# Substitutions in a minibinder against a B12-binding domain protein

The target was a B12-binding domain-containing protein from Actinomycetes.

Target sequence: MLTPLHNGWFRQPEARHVLLTTVASDAHTWNLVYLELLLVELGREVTNLGPCVPVSTVVESCRRRPPALLVVSTVNGHGAADGLELVRSLYRDPATRAVPAVIGGKLGIGGAAGECRRDLLAAGYRAVYEDTDPETPYEFLARALDTAAGPAGHVRDSA

Starting binder sequence: SALMDFLERMKELQAQAKAEGLSEKEIKAALEEIRKEMKAKWPDKPVLDSVFDRLLAQDGNLPEEFNNWNPGSQ

Modelled complex:
């Protein structure tokens, strides 16, 4: 259970701060460079944790400085399982449970991508980006940031 | 914007690298020149330091697409 900030129990998310990370099994760097530039173009302060980031490191970073949005990137084709572990760990911890998270990249190998999307959304990601989606990464992140600023039921296209 | 300038310069570098068969050393030298150019044009964008530090730590591989979450190649 989260408690009001006035009581000093949990840090407030910083409205402009985005935490950008990979998963432990993913060593790719170029996608992080591109995403960091996109997020800065969208007016955000970005902490980029880099490649090969363990789940515990992500959760601890969110605890120390809660972001307005956690952006998880995985392009190695195996990241759906790591993404599930990450979001479950994030939401298990009361200090980080309020942090909205999105995940994107190459989430499944072969025909499994649709099932990965469903599982990730069910586990608590607010949105999932697939590299085959017609939406651009810029459009996806702009929408994710707009949705993260509002209540969970906020309509994405009203911004 | 810095993003659009970055993407344009990287697309030009990729095209040149393919057409001329640039070596890893030549690609890294071109990245250094792009870094200098972009920092001069965008001096108040500290993200550019992070970007080029990460790129220059790579082994000179360039992705096939620069505006894609999954770039497709090393």
């Amino acid at each position: 259970m989260l408690t009001p900030l006035h009581n000093g129990w949990f840090r407030q998310p910083e409205a402009r701060h985005v935490l950008l990370t990979t998963v432990a099994s993913d060593a790719h760097t170029w996608n992080l460079v591109y995403l960091e530039l996109l997020l800065v173009e969208l007016g955000r302060e970005v902490t980029n944790l880099g490649p090969c980031v363990p789940v515990s490191t992500v959760v601890e970073s969110c605890r120390r400085r809660p972001p307005a949005l956690l952006v998880v990137s995985t392009v190695n084709g195996h990241g759906a399982a790591d993404g599930l572990e990450l979001v479950r760990s994030l939401y298990r911890d009361p200090a980080t449970r309020a942090v909205p998270a999105v995940i994107g990249g190459k989430l499944g190998i072969g025909g499994a991508a649709g099932e990965c999307r469903r599982d990730l959304l069910a586990a608590g990601y607010r949105a999932v980006y697939e590299d085959t989606d017609p939406e651009t990464p810029y459009e996806f992140l702009a929408r994710a940031l707009d949705t993260a600023a509002g209540p969970a039921g906020h309509v994405r296209d009203s911004a | 914007s810095a993003l659009m300038d970055f993407l344009e310069r990287m697309k030009e570098l990729q095209a040149q690298a393919k057409a001329e068969g640039l070596s890893e050393k030549e690609i890294k030298a071109a990245l250094e020149e792009i870094r200098k150019e972009m920092k001069a044009k965008w001096p108040d964008k500290p993200v550019l330091d992070s970007v080029f530090d990460r790129l220059l730590a790579q082994d000179g591989n360039l992705p096939e697409e620069f505006n894609n979450w999954n770039p497709g190649s090393q």

All structures and changes in binding were computed predictions, not measurements.

## Binder helices and tail

Step 1 made R54K/F66W. Binder R54, in helix 3, lay against target V33 and N48 and hydrogen-bonded to the N48 backbone, while F66, in helix 4, touched target W30. The variant was predicted to bind about as tightly as the parent sequence, which was retained. K54 traded the hydrogen bond for a salt bridge with target E36, and W66 reached target Y34 as well as W30. Gains and losses may have cancelled.

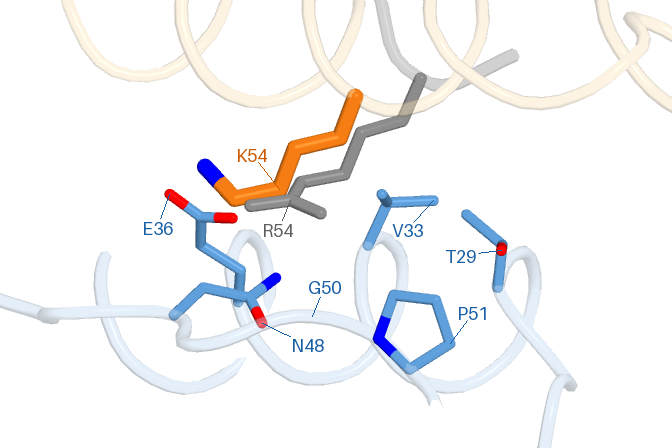
R54K near target V33, E36 and N48, with the old side chain gray, the new one orange and target residues blue. Only one of the repeated predictions is pictured each time, with dashes for its possible hydrogen bonds; a bond that most other predictions lack is treated as absent in the text.

Step 2 made L3E/L48N. Binder L3, in helix 1, nestled among target Y34, L37, L38 and E41, while L48, in helix 3, only grazed target L37. The computed call was far worse, and the pair was dropped. The binder could not be placed reliably, leaving the new contacts unknown. A carboxylate in that largely nonpolar patch was a plausible cause, though L48N may have contributed.

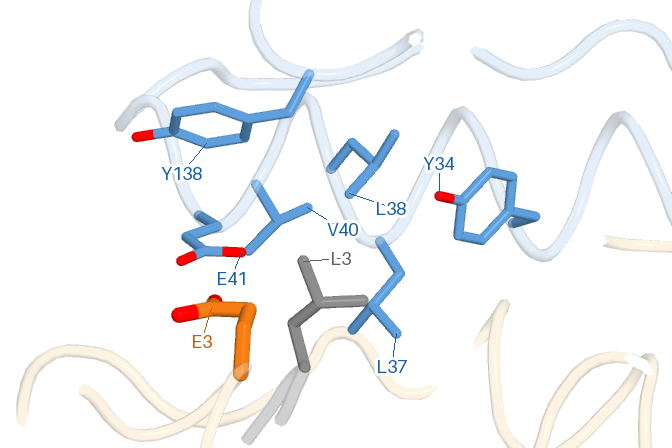
L3E beside target Y34, L37, L38 and E41.

Step 3 made P71E in the binder's C-terminal tail, where the proline touched target W30. No net effect on modelled binding followed, and the parent sequence stayed. E71 found no lasting partner. Binder F6 and M10 lost contact with target W30 while binder Q58 gained it, so the proline's contact appeared replaceable.

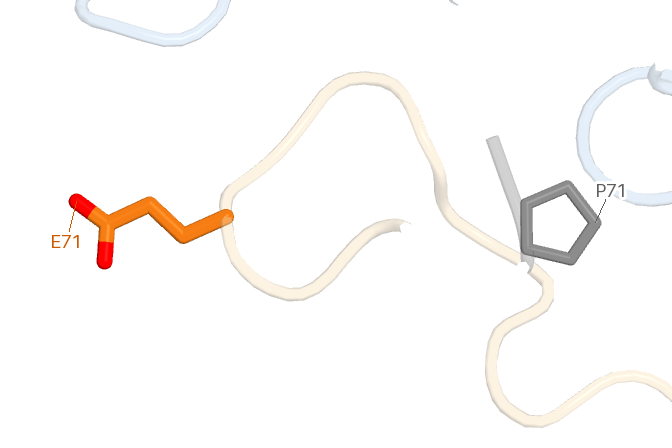
P71E, with the old binder laid onto the new pose and no target residue close enough to draw.

Step 4 made L3I/R54Y, altering the leucine beside target Y34, L37, L38 and E41 and the arginine bonded to target N48. The variant was expected to bind far less tightly than the parent sequence and was discarded. No dependable binding geometry emerged. Isoleucine's branching near the backbone or tyrosine's rigid ring may have fitted poorly, but their effects could not be separated.

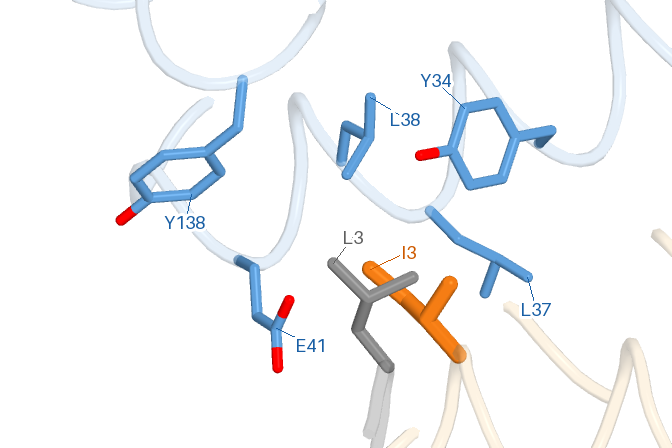
L3I among target Y34, L37, L38 and E41.

## Around target W30 and along its helix

Step 5 made M10S/L62F. Binder M10, in helix 1, rested on target W30, whereas L62, in helix 4, had no persistent target contact. The predicted call was better, and this variant became the parent sequence. S10 only brushed target W30, but F62 and binder L31 now both met that ring. The larger aromatic side chain may have helped enclose the tryptophan, although this step isolated neither substitution.

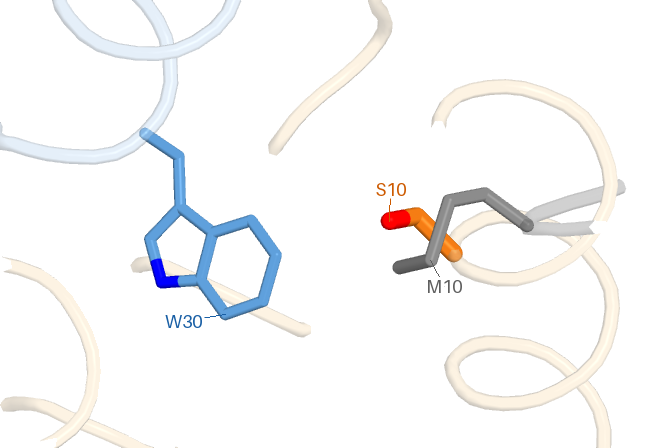
M10S next to target W30.

Step 6 made L55V/S73K. Binder L55, in helix 3, spanned target W30 and V33, and binder S73, in the tail, had no regular partner. Predicted binding was impaired, so neither substitution was kept. V55 reached only target W30, and K73 skimmed target Y34, D133 and nearby residues without forming a salt bridge. The binder shifted, and its L3 lost target Y34 and L38. The shorter valine may have let the helices settle differently.

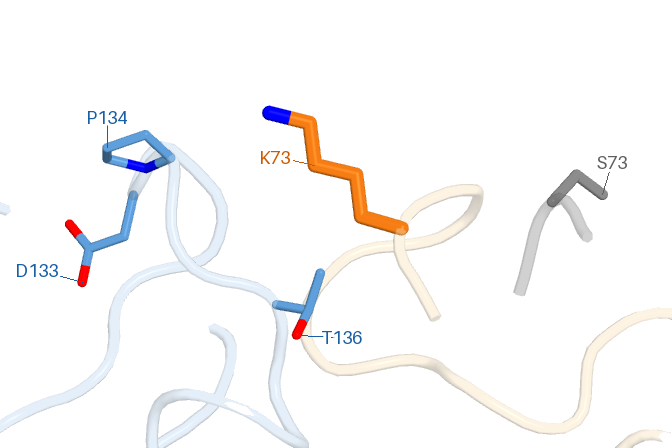
S73K near target D133, P134 and T136, with the old binder laid onto the new pose.

Step 7 made S1V/F66L. Binder S1 lightly touched target E41, and F66 lay on target W30. The variant was predicted to bind far more weakly than the parent sequence and was set aside. V1 made no sustained contact, while L66 still met target W30. Losing an aromatic partner for the tryptophan may have mattered, but the contacts did not explain so large a drop.

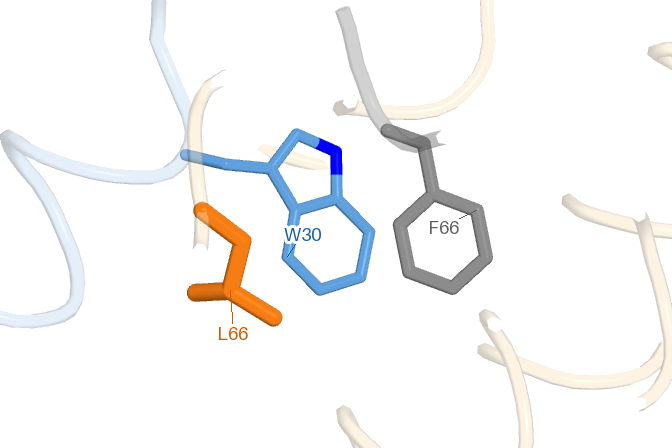
F66L beside target W30, with the old binder superimposed on the new pose.

Step 8 made L3N/L31S. Binder L3 occupied the patch around target Y34, L37 and L38, and L31, in helix 2, touched target W30. The modelled call was far worse, leaving the parent sequence unchanged. The complex was too uncertain to assign contacts. Both substitutions replaced leucine with a polar residue, probably weakening hydrophobic packing at both ends of the target helix.

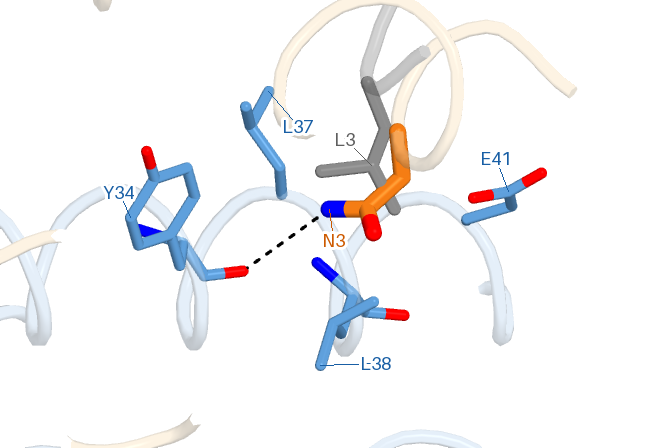
L3N facing target Y34, L37, L38 and E41.

Step 9 made E65Q/F66M in helix 4. Binder E65 lay against target H28 and W30 and hydrogen-bonded to the backbone of target T29 and W30, while F66 touched that same tryptophan. A loss of predicted binding followed, and the pair was dropped. M66 kept its contact, but Q65 lost the hydrogen bonds and merely grazed target H28. A carboxylate suits exposed backbone NH groups at the start of a helix, so removing the charge was a plausible cost, though F66M could have shared responsibility.

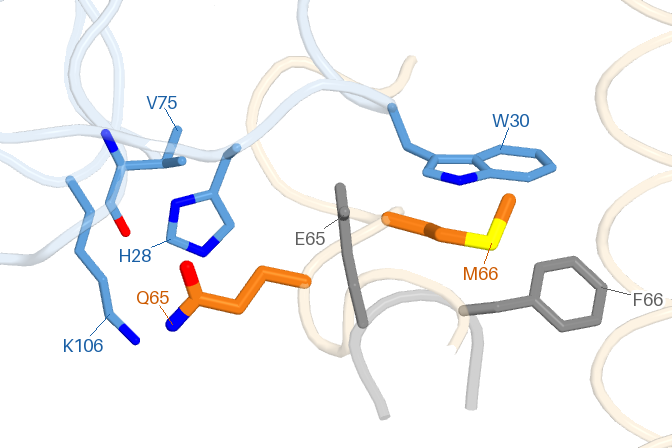
E65Q/F66M near target H28, W30, V75 and K106, with the old binder laid onto the new pose.

## The two ends of the binder

Step 10 made A2Y at the start of helix 1, where alanine had no stable target contact. Taken alone, this substitution was predicted to weaken binding relative to the parent sequence, and it was not kept. Y2 reached target L37, and binder S10 and R54 also gained contacts. These additions did not account for the decline.

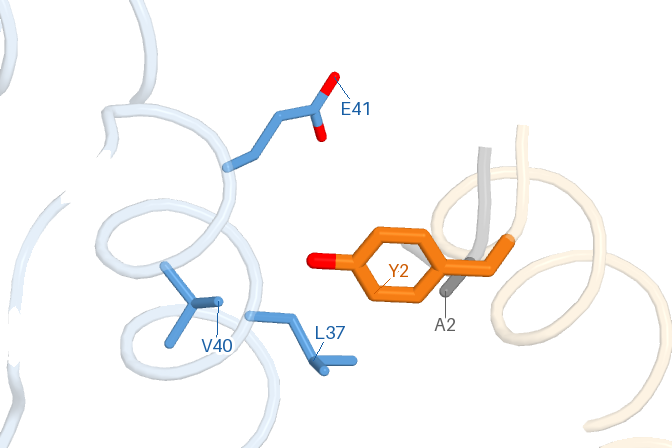
A2Y near target L37, V40 and E41.

Step 11 made N67Y/Q74V. In the parent sequence, N67 in helix 4 had no consistent target partner, and the terminal Q74 leaned on target Y34. The computed call was better, and both substitutions were carried forward. Y67 also lacked a partner, but V74 settled against target G105, Y129 and D131, with a backbone hydrogen bond to target K106. Binder W69 and G72 picked up target Y34. The compact, nonpolar valine may have reseated the tail, although an indirect contribution from Y67 remained possible.

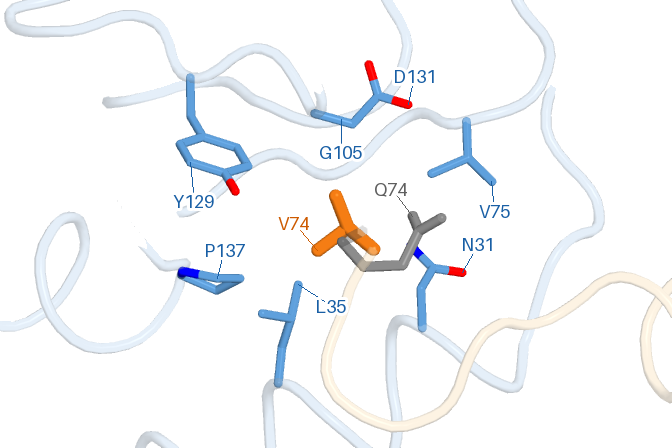
Q74V among target L35, V75, G105, Y129, D131 and P137.

Step 12 made L3G/R54V. Binder L3 contacted target Y34, L37, L38 and E41, while R54 stretched across target T29, V33 and N48. Modelled binding was heavily impaired, and the variant was rejected. G3 offered only a backbone hydrogen bond to target E41, and V54 reached only target V33. The binder moved, and its V74 lost target G105 and K106. Shortening two separate anchors probably loosened the whole interface.

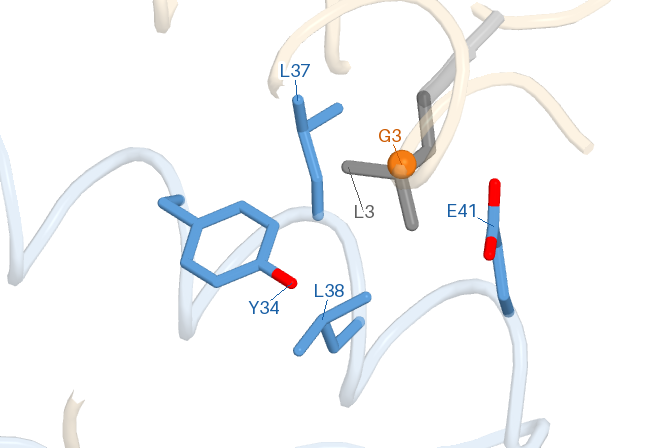
L3G opposite target Y34, L37, L38 and E41.

## The face formed by binder helices 1 and 3

Step 13 made S10M, restoring the starting residue where serine scarcely reached target W30. Taken alone, the substitution was predicted to tighten binding, and the variant became the parent sequence. M10 again lay on target W30, binder Q58 gained a hydrogen bond to that residue, and binder V74 reached target V75. The long, flexible methionine probably covered the ring better. This also suggested that L62F had supplied the gain in step 5.

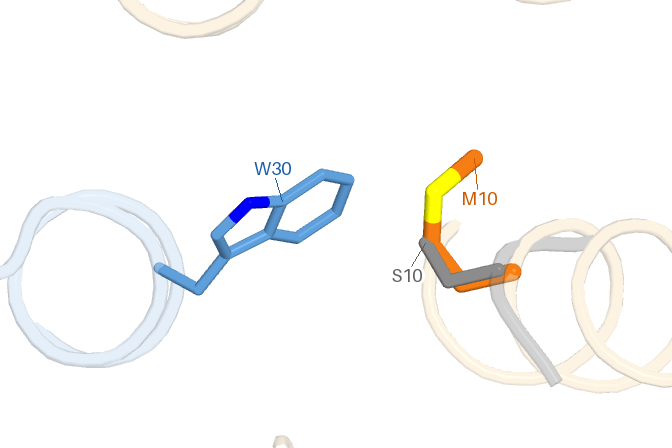
S10M beside target W30.

Step 14 made V51E/R54G in helix 3. Binder V51 sat on target V33 and L37, and R54 touched target V33 and bonded to the target N48 backbone. The predicted call was far worse, so the parent sequence stood. E51 lost target L37 and brought its negative charge close to target E36, whose hydrogen bond with binder S50 disappeared. G54 had no lasting contact. Charge repulsion, lost packing and glycine's low helix propensity could all have contributed.

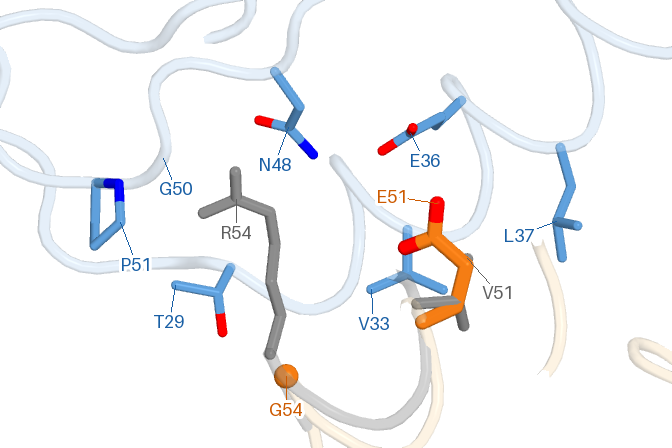
V51E/R54G near target V33, E36, L37 and N48.

Step 15 made M10L/R54K, changing the methionine on target W30 and the arginine on target V33 and N48. Weaker computed binding followed, and neither was retained. L10 still met target W30, and K54 again exchanged the backbone hydrogen bond for a salt bridge with target E36. Since R54K had been part of a neutral pair in step 1, either leucine suited position 10 less well or F66W had earlier masked a cost of lysine.

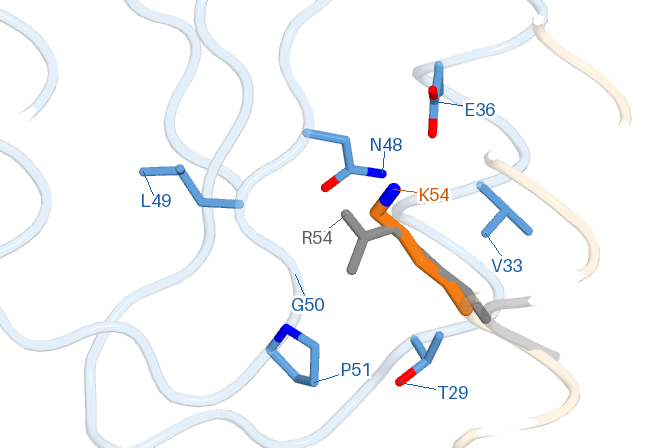
R54K alongside target V33, E36 and N48.

Step 16 made L7A/V47L. Binder L7, in helix 1, touched target Y34, and V47, in helix 3, fitted against target E36, L37 and V40. The variant was expected to bind much less tightly than the parent sequence and was discarded. A7 hardly reached target Y34, while L47 kept the valine's partners. Hydrogen bonds from binder S50 to target E36 and from binder G72 to target Y34 were lost. A gap at position 7, crowding at position 47, or both may have been responsible.

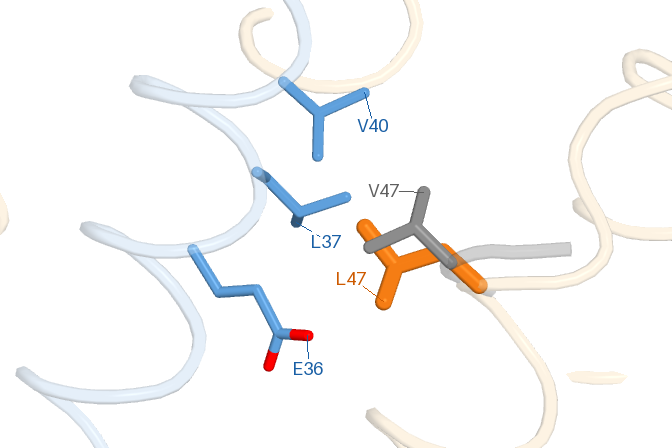
V47L against target E36, L37 and V40.

Step 17 made L3N by itself, replacing the leucine amid target Y34, L37, L38 and E41. The modelled call was far worse, and leucine stayed. N3 retained only target L37, and the binder's tail also lost contacts with target Y34, V75 and G105. This isolated position 3 as important, probably because a polar amide could not replace leucine's hydrophobic packing. It agreed with the large predicted losses in the earlier variants that altered L3.

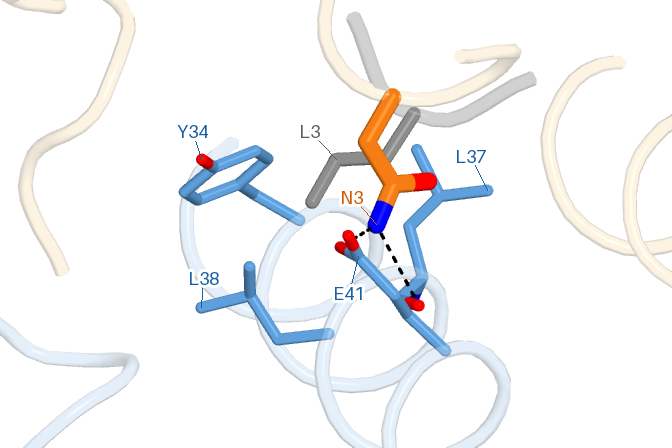
L3N beside target Y34, L37, L38 and E41.

Step 18 made Q58W in the loop after helix 3, where glutamine touched target T29 and hydrogen-bonded to target W30. Predicted binding was impaired, and the substitution was dropped. W58 lay against target W30 but made neither of the glutamine's interactions, and binder R54, W69 and V74 each lost some packing. A slim polar side chain apparently suited this edge better than a bulky ring.

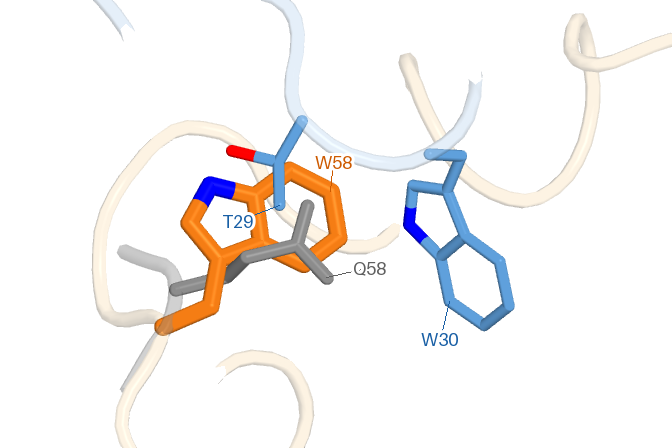
Q58W next to target T29 and W30.

## The interface as a whole

The best design came from step 13. It carried L62F/N67Y/Q74V, had a confidently modelled interface and was predicted to bind far better than the starting binder.

Final binder sequence: SALMDFLERMKELQAQAKAEGLSEKEIKAALEEIRKEMKAKWPDKPVLDSVFDRLLAQDGNFPEEFYNWNPGSV

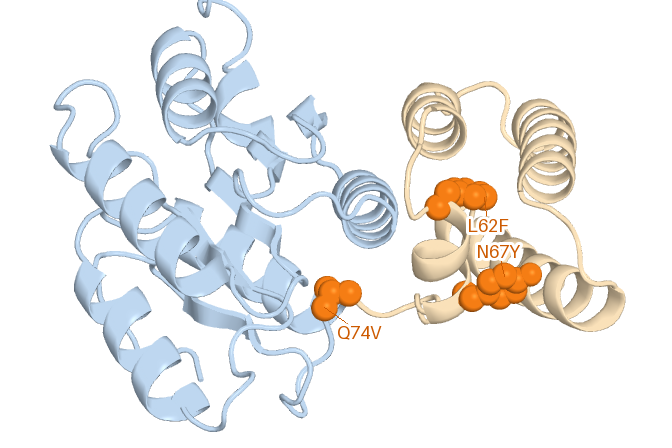
The final complex, with the target pale blue, the binder pale orange and side chains that differ from the start as orange spheres.

The predictions favored a binder that covered the target helix from W30 to E41 with well-fitted nonpolar side chains. Binder L3 had the clearest support, at the patch formed by target Y34, L37 and L38, while binder F6, L7, V47 and V51 lined the same helix. Target W30 was enclosed by binder M10, L55, F62 and F66, with methionine preferred over serine at position 10. In the tail, V74 ended up against target L35, V75, G105, Y129 and P137, although its benefit was never separated from that of Y67.

Around this core, the favored design kept polar side chains for hydrogen bonds: binder S50 to target E36, R54 to the target N48 backbone, Q58 to target W30, and an acidic E65 to the backbone of target T29 and W30.

The predictions argued directly against asparagine at position 3, tyrosine at position 2 and tryptophan at position 58. With less certainty, because the substitutions came in pairs, they disfavored other replacements of binder L3, shortening L7 or L55, placing an acid near target E36, removing the charge of binder R54 or E65, and losing the aromatic ring at position 66.